Designing a minibinder for a receiver domain protein from Symmachiella

A tyrosine stood out on a helix of the target, the cyclic-phosphate processing Receiver domain-containing protein from Symmachiella. Around it, proline, valine, glycine, alanine and isoleucine formed a largely nonpolar strip, with an arginine at one end and glutamates at the other.

Target sequence: MTVDRVLMLEDEEERVVRFRKVLAKLNSALRLIVWETAHSMITEAPAELHNVAFISLDHDLYTESDIDPGDGLDVANFLVEQPPCCPVIIHTTNSPRAVYMTGALEIEGWEVIRAVPWGDNWIEEDWRYLVKEILRRPLDA

Starting minibinder, 66 residues: SEAERVLRIYRRFLRQRGAYKRMLEREYQETGDLGSYRRRLAEVLGLEAAQRPLVERKLARIAAAQ

Modelled complex:
């Protein structure tokens, strides 16, 4: 099985730029697909849930409008209904929500890893380390 | 077993929830901020109520597969 994409829920453009840089340095063949709202990710992810190296989810999302963007819990609840296909990184400071998302996904067989956004360099350090470890794994037949 | 794995996950969730509730109680005792305490406690209780059906549904599916 060959992986070629990473799915991400993240609405902070500064973070997205950093995620893209880190991922490209680790494996330039992986395409980072980013959704800024839970609703758009849930709508579009079914077409993208193949050849996924991993999924990375924030919880809290902002919007410029009064339209509710949803949150990472909405995406986790959607993934619970999908066959597990890759590791899921939860990259949020929202501990109660991260604990719920982790439990919900793990109950259905998903592997879940926490990357807490502590400090200024957590993307280039903690997240990068976790992604590097995921990408070292042998591909399943 | 698969059921034992699911129950371990749920017990861990409950332990983490308990630790968070105790933290909220300590913060309230130190700050007197009743509004923050009530809001965050209500959120945590809602998450617990949401988690239980997921566990029950999974265990039911495991039992049906036997």

The binder met this site, centred on target Y100, with its helices 1 and 2. Each mutant carried one swap made on the template, meaning the best design so far, and was compared with it. All structures and binding effects were computed rather than measured, and may be mistaken.

The R61Y mutant had lower predicted affinity than the template. On binder helix 2, R61 had formed a salt bridge with target E108, whereas the neutral tyrosine found no lasting partner. Binder E43 also stopped packing against target R97. The missing charge pair was the likeliest cause.

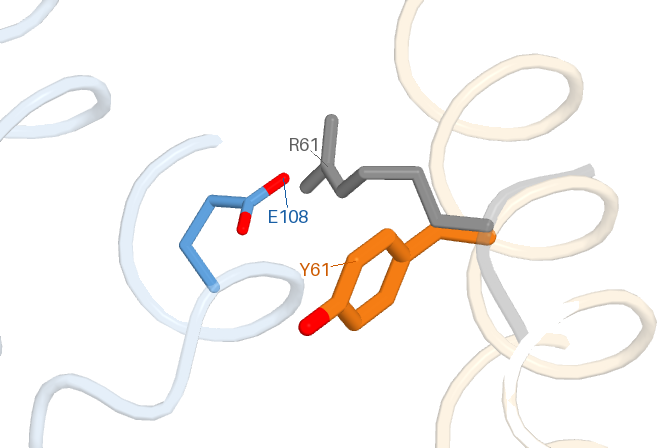
R61Y beside target E108, with the old side chain in gray, the new one in orange and the target in blue. In every panel, a dashed line is a polar contact in that particular model; some don't hold up in repeat predictions, and the text doesn't count them.

Carrying E43D, the binder was predicted to bind about as well as the template, which stayed unchanged. E43 on helix 2 had both rested against target R97 and formed a salt bridge with it. Aspartate, one methylene shorter, kept only the bridge, suggesting that charge mattered more than length.

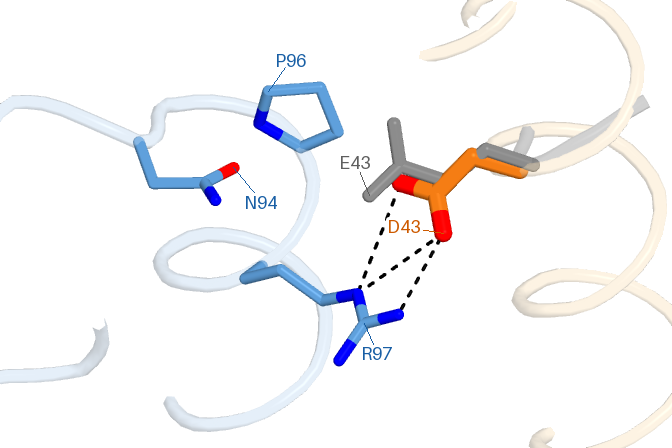
E43D with target N94, P96 and R97.

R12A was flagged for a large predicted loss of affinity. R12 on binder helix 1 had paired with target E106. Alanine had neither the reach nor the charge to replace that salt bridge and made no stable contact, which probably explained the drop.

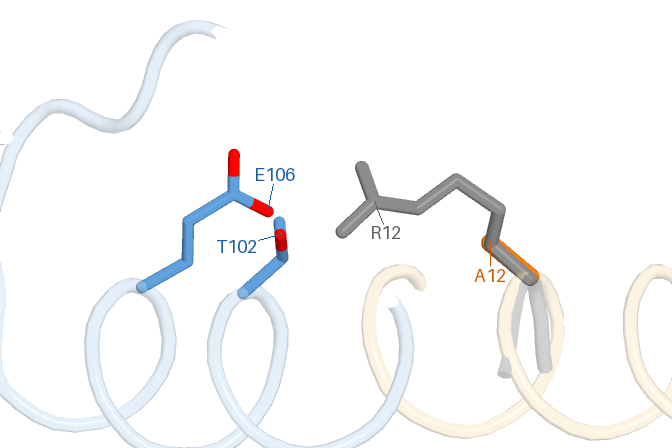
R12A with target T102 and E106.

L54Y greatly weakened predicted binding. The leucine on binder helix 2 had lain against target Y100 and A104. Tyrosine instead touched target I107 and hydrogen bonded to E108, while binder R61 lost its bridge to that glutamate. The larger ring apparently did not fit where leucine had.

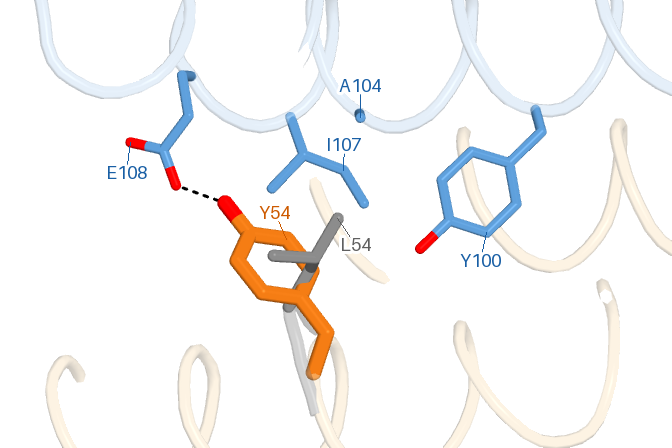
L54Y with target Y100, A104, I107 and E108.

The computed verdict on R5S was a large loss of binding. From binder helix 1, R5 had hydrogen bonded to the backbone of target E106 and I107, near the end of their helix, where carbonyls often welcome a positive donor. Serine was probably too short, although the mutant could not be placed reliably on the target.

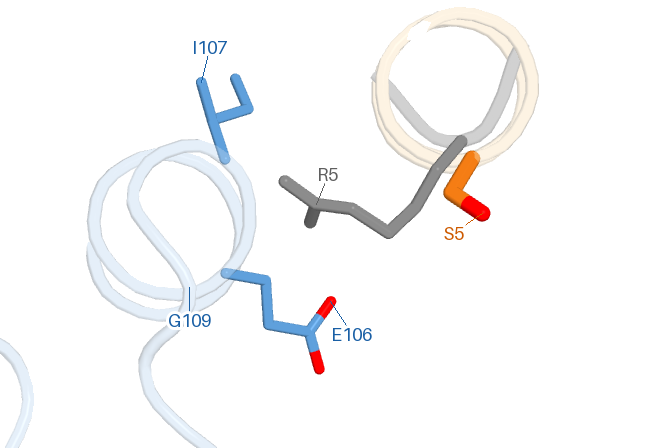
R5S with target E106, I107 and G109.

There was reason to expect weaker binding from R12H. Histidine, shorter than arginine and mostly neutral, lost the bridge to target E106 just as alanine had. Binder A50 and L54 also lost contact with target Y100 and A104, respectively. Both swaps at this position pointed to a need for a long, positive side chain.

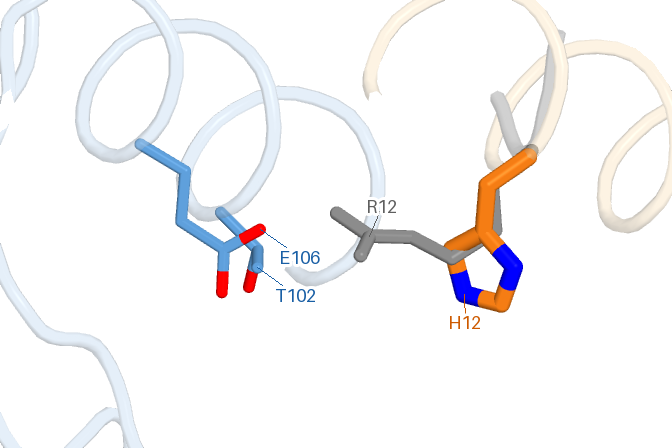
R12H with target T102 and E106.

The E43A mutant's modelled affinity appeared far lower than the template's. Alanine removed the carboxylate that had paired with target R97, and no dependable binding arrangement emerged. Since aspartate had been tolerated, the negative charge seemed to be the essential feature.

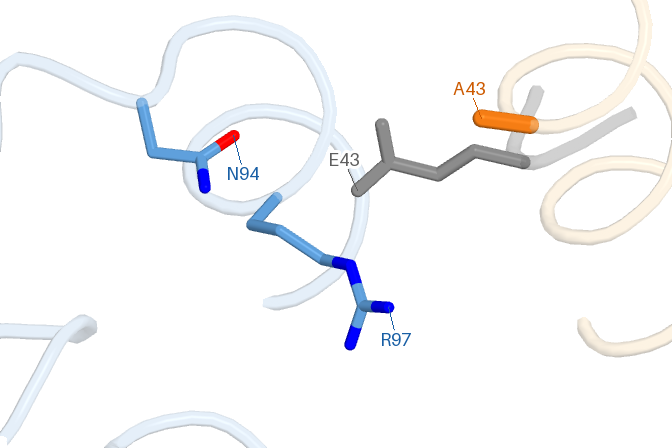
E43A with target N94 and R97.

Carrying Q16Y, the binder was predicted to bind better, and this mutant became the template. Glutamine on helix 1 had touched only target V99. Tyrosine kept that contact, lay against P96 and hydrogen bonded to S95, so a ring tipped with a hydroxyl plausibly suited this partly polar edge. Elsewhere, binder Q51 gained contact with target I107, while binder E43 lost its packing against target R97.

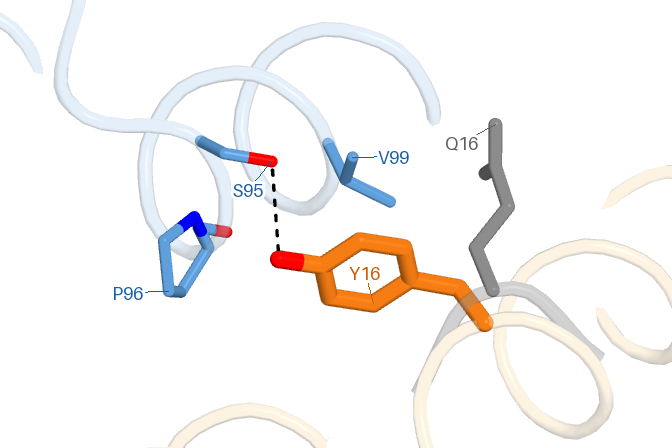
Q16Y with target S95, P96 and V99.

V55S drew a flag for a steep fall in predicted affinity. V55 on binder helix 2 had only grazed target I107, yet the serine mutant had no trustworthy placement. The contacts did not explain so large an effect.

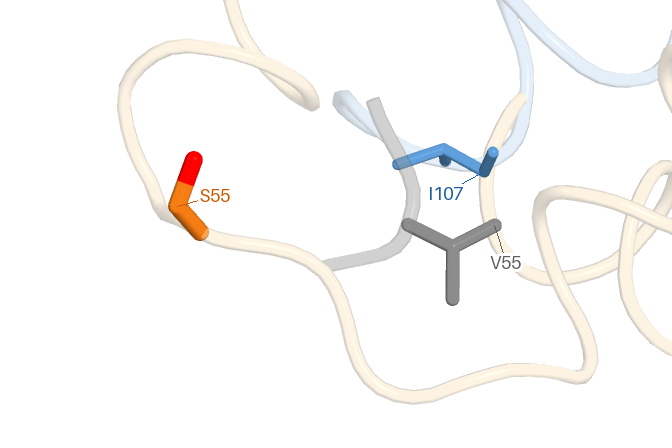
V55S, laid onto the earlier design's pose, with target I107.

I9T sharply weakened modelled binding. I9 on binder helix 1 had nestled against target G103, E106 and I107, where glycine's lack of a side chain left room for it. With threonine, the binder's position became uncertain. Threonine is branched like isoleucine but smaller and polar, so it presumably filled that space poorly.

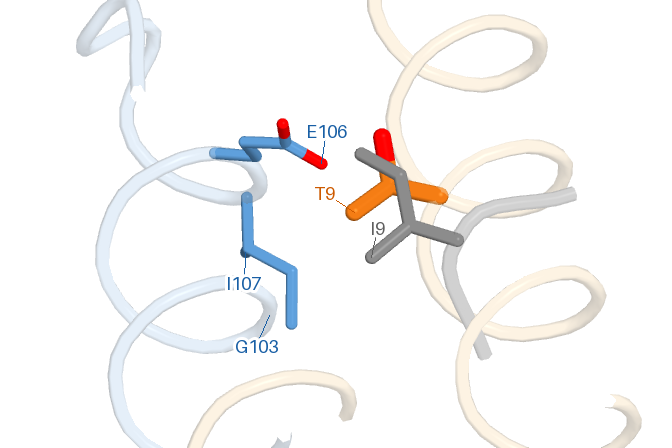
I9T with target G103, E106 and I107.

The prediction for Y20R was a loss of binding. At this position on binder helix 1, both tyrosine and arginine touched target P96, and binder V55 even gained contact with target I107. The contacts alone gave no explanation, though an aromatic ring generally stacks well against proline.

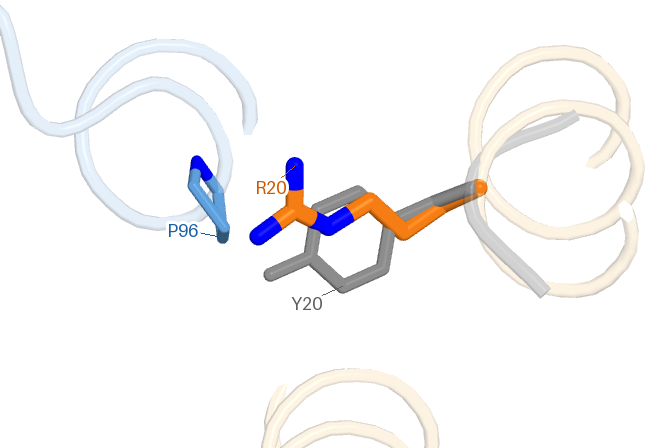
Y20R with target P96.

There was reason to expect much weaker binding from Y16L. Leucine kept none of the tyrosine's contacts with target S95, P96 and V99. Binder Q51 also let go of target I107, although binder L54 regained target Y100. Nonpolar character alone seemed insufficient, and the longer reach of tyrosine, or even glutamine, may have mattered.

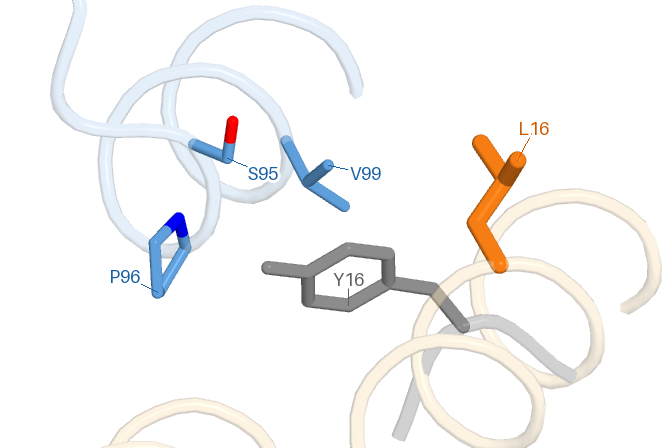
Y16L with target S95, P96 and V99.

The L54E mutant's computed affinity came out far below the template's. Binder L54 had been resting on target A104, and the glutamate mutant could not be positioned with confidence. A charge was probably costly on this nonpolar patch, particularly with target E108 nearby.

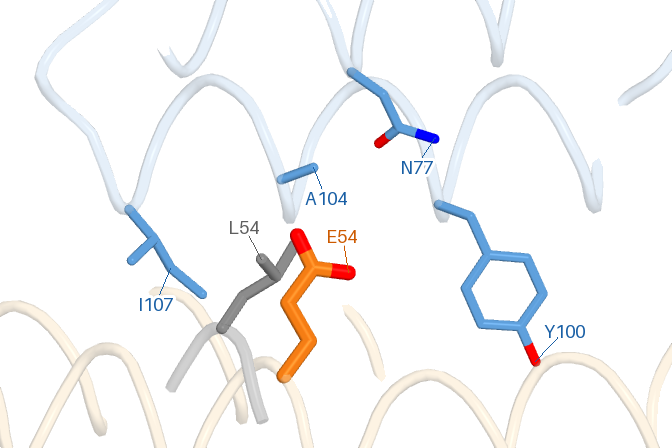
L54E with target N77, Y100, A104 and I107.

Carrying I9L, the binder was expected to bind worse than the template. Leucine still touched target E106 and I107 but no longer G103, and binder V6 lost its contact with I107. Because leucine and isoleucine are isomers, the result suggested that shape mattered here as well as nonpolar character.

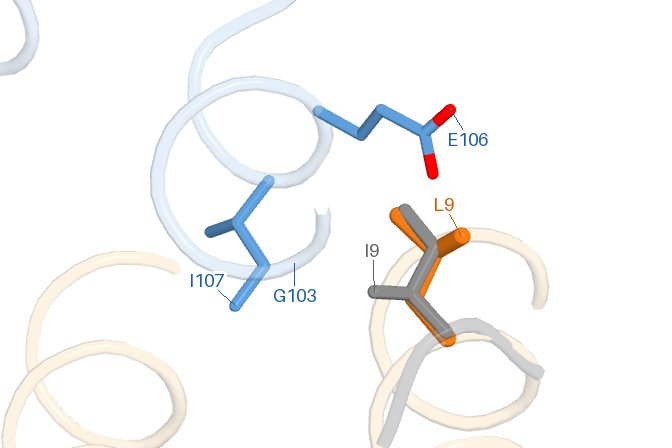
I9L with target G103, E106 and I107.

L54W was flagged for a large drop in predicted affinity. Tryptophan kept target A104 and added I107 and E108, while binder K58 gained packing against E108. However, binder F13 lost target Y100, binder Q51 lost a hydrogen bond to the Y100 backbone, and binder Y16 merely touched target S95 instead of hydrogen bonding to it. As with L54Y, extra bulk seemed to disturb the surrounding interface.

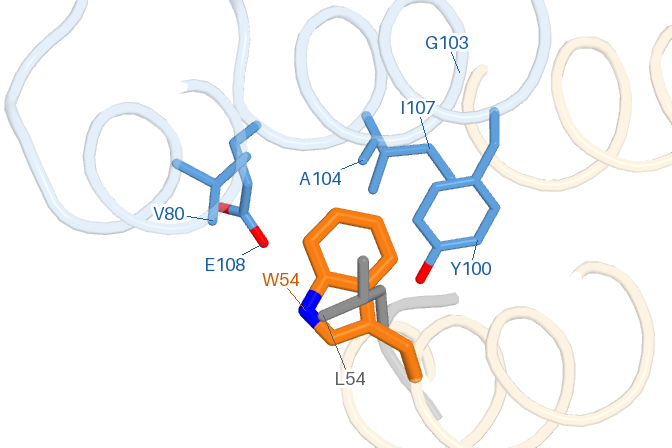
L54W with target V80, Y100, G103, A104, I107 and E108.

F13E had little effect on predicted binding and was not carried forward. F13 on binder helix 1 had lain against target V99 and Y100. Glutamate kept V99 and hydrogen bonded to the backbone of target G103. Meanwhile, binder Y16 lost its bond to target S95, and binder Q51 lost its bond to target Y100 and its contact with G103. The new bond may have compensated, but the contacts did not clearly explain the tie.

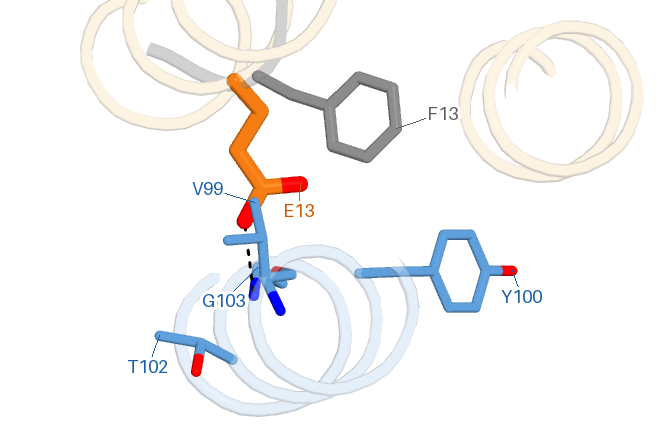
F13E with target V99, Y100, T102 and G103.

The computed verdict on Q51M was a gain in binding, and this mutant became the template. Q51 on binder helix 2 had touched target Y100, G103 and I107 and hydrogen bonded to the Y100 backbone. Methionine gave up the bond but kept the same neighbours. A flexible, nonpolar side chain probably suited this strip better than an amide, which is costly to remove from water.

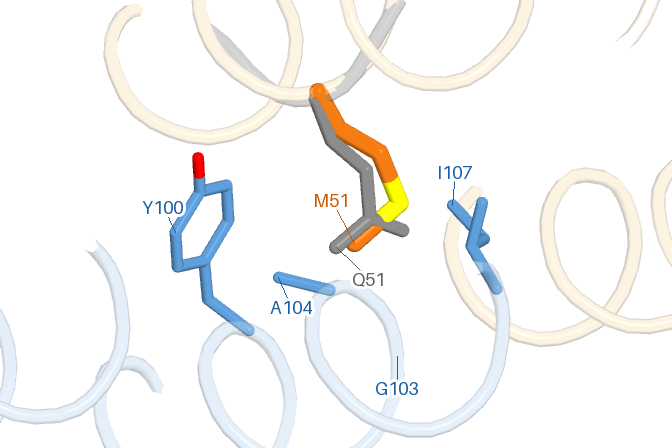
Q51M with target Y100, G103, A104 and I107.

The best design overall was Q16Y/Q51M, which was predicted to bind far better than the start and had a confidently modelled interface.

Final sequence: SEAERVLRIYRRFLRYRGAYKRMLEREYQETGDLGSYRRRLAEVLGLEAAMRPLVERKLARIAAAQ

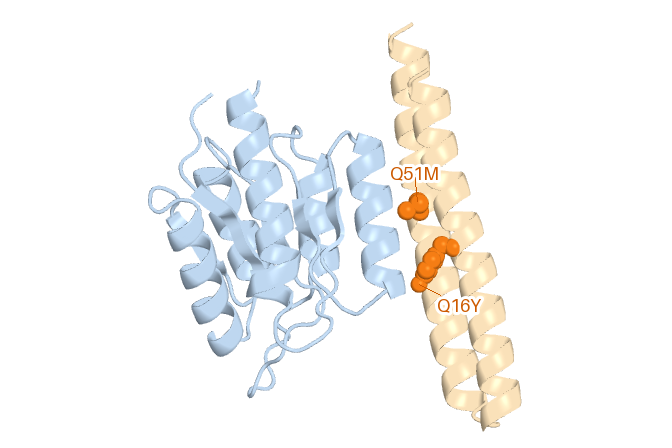
The final complex, with the target in pale blue, the binder in pale orange and the Q16Y/Q51M side chains as orange spheres.

At the centre of the site, the predictions favored nonpolar side chains of moderate size and particular shape: isoleucine at binder position 9 over target G103 and I107, methionine at 51 against Y100, G103 and I107, and leucine at 54 against A104. Binder L47 also covered target P96, R97 and Y100, but was never varied. Near target P96, tyrosines were favored at binder positions 16 and 20, while position 13 accepted either phenylalanine or glutamate.

Around the rim, they favored complementary charges: an acid of either length at binder position 43 for target R97, and arginines at 12 for E106, at 61 for E108 and at 5 for the backbone of E106 and I107. Binder R57 and K58, both untested, also bridged to target E108, with R57 reaching E81 as well. The predictions argued against neutralizing the tested charges, placing a large ring or an acid at 54, exchanging I9 for its near relatives, removing the rings at 16 and 20, or putting serine at 55.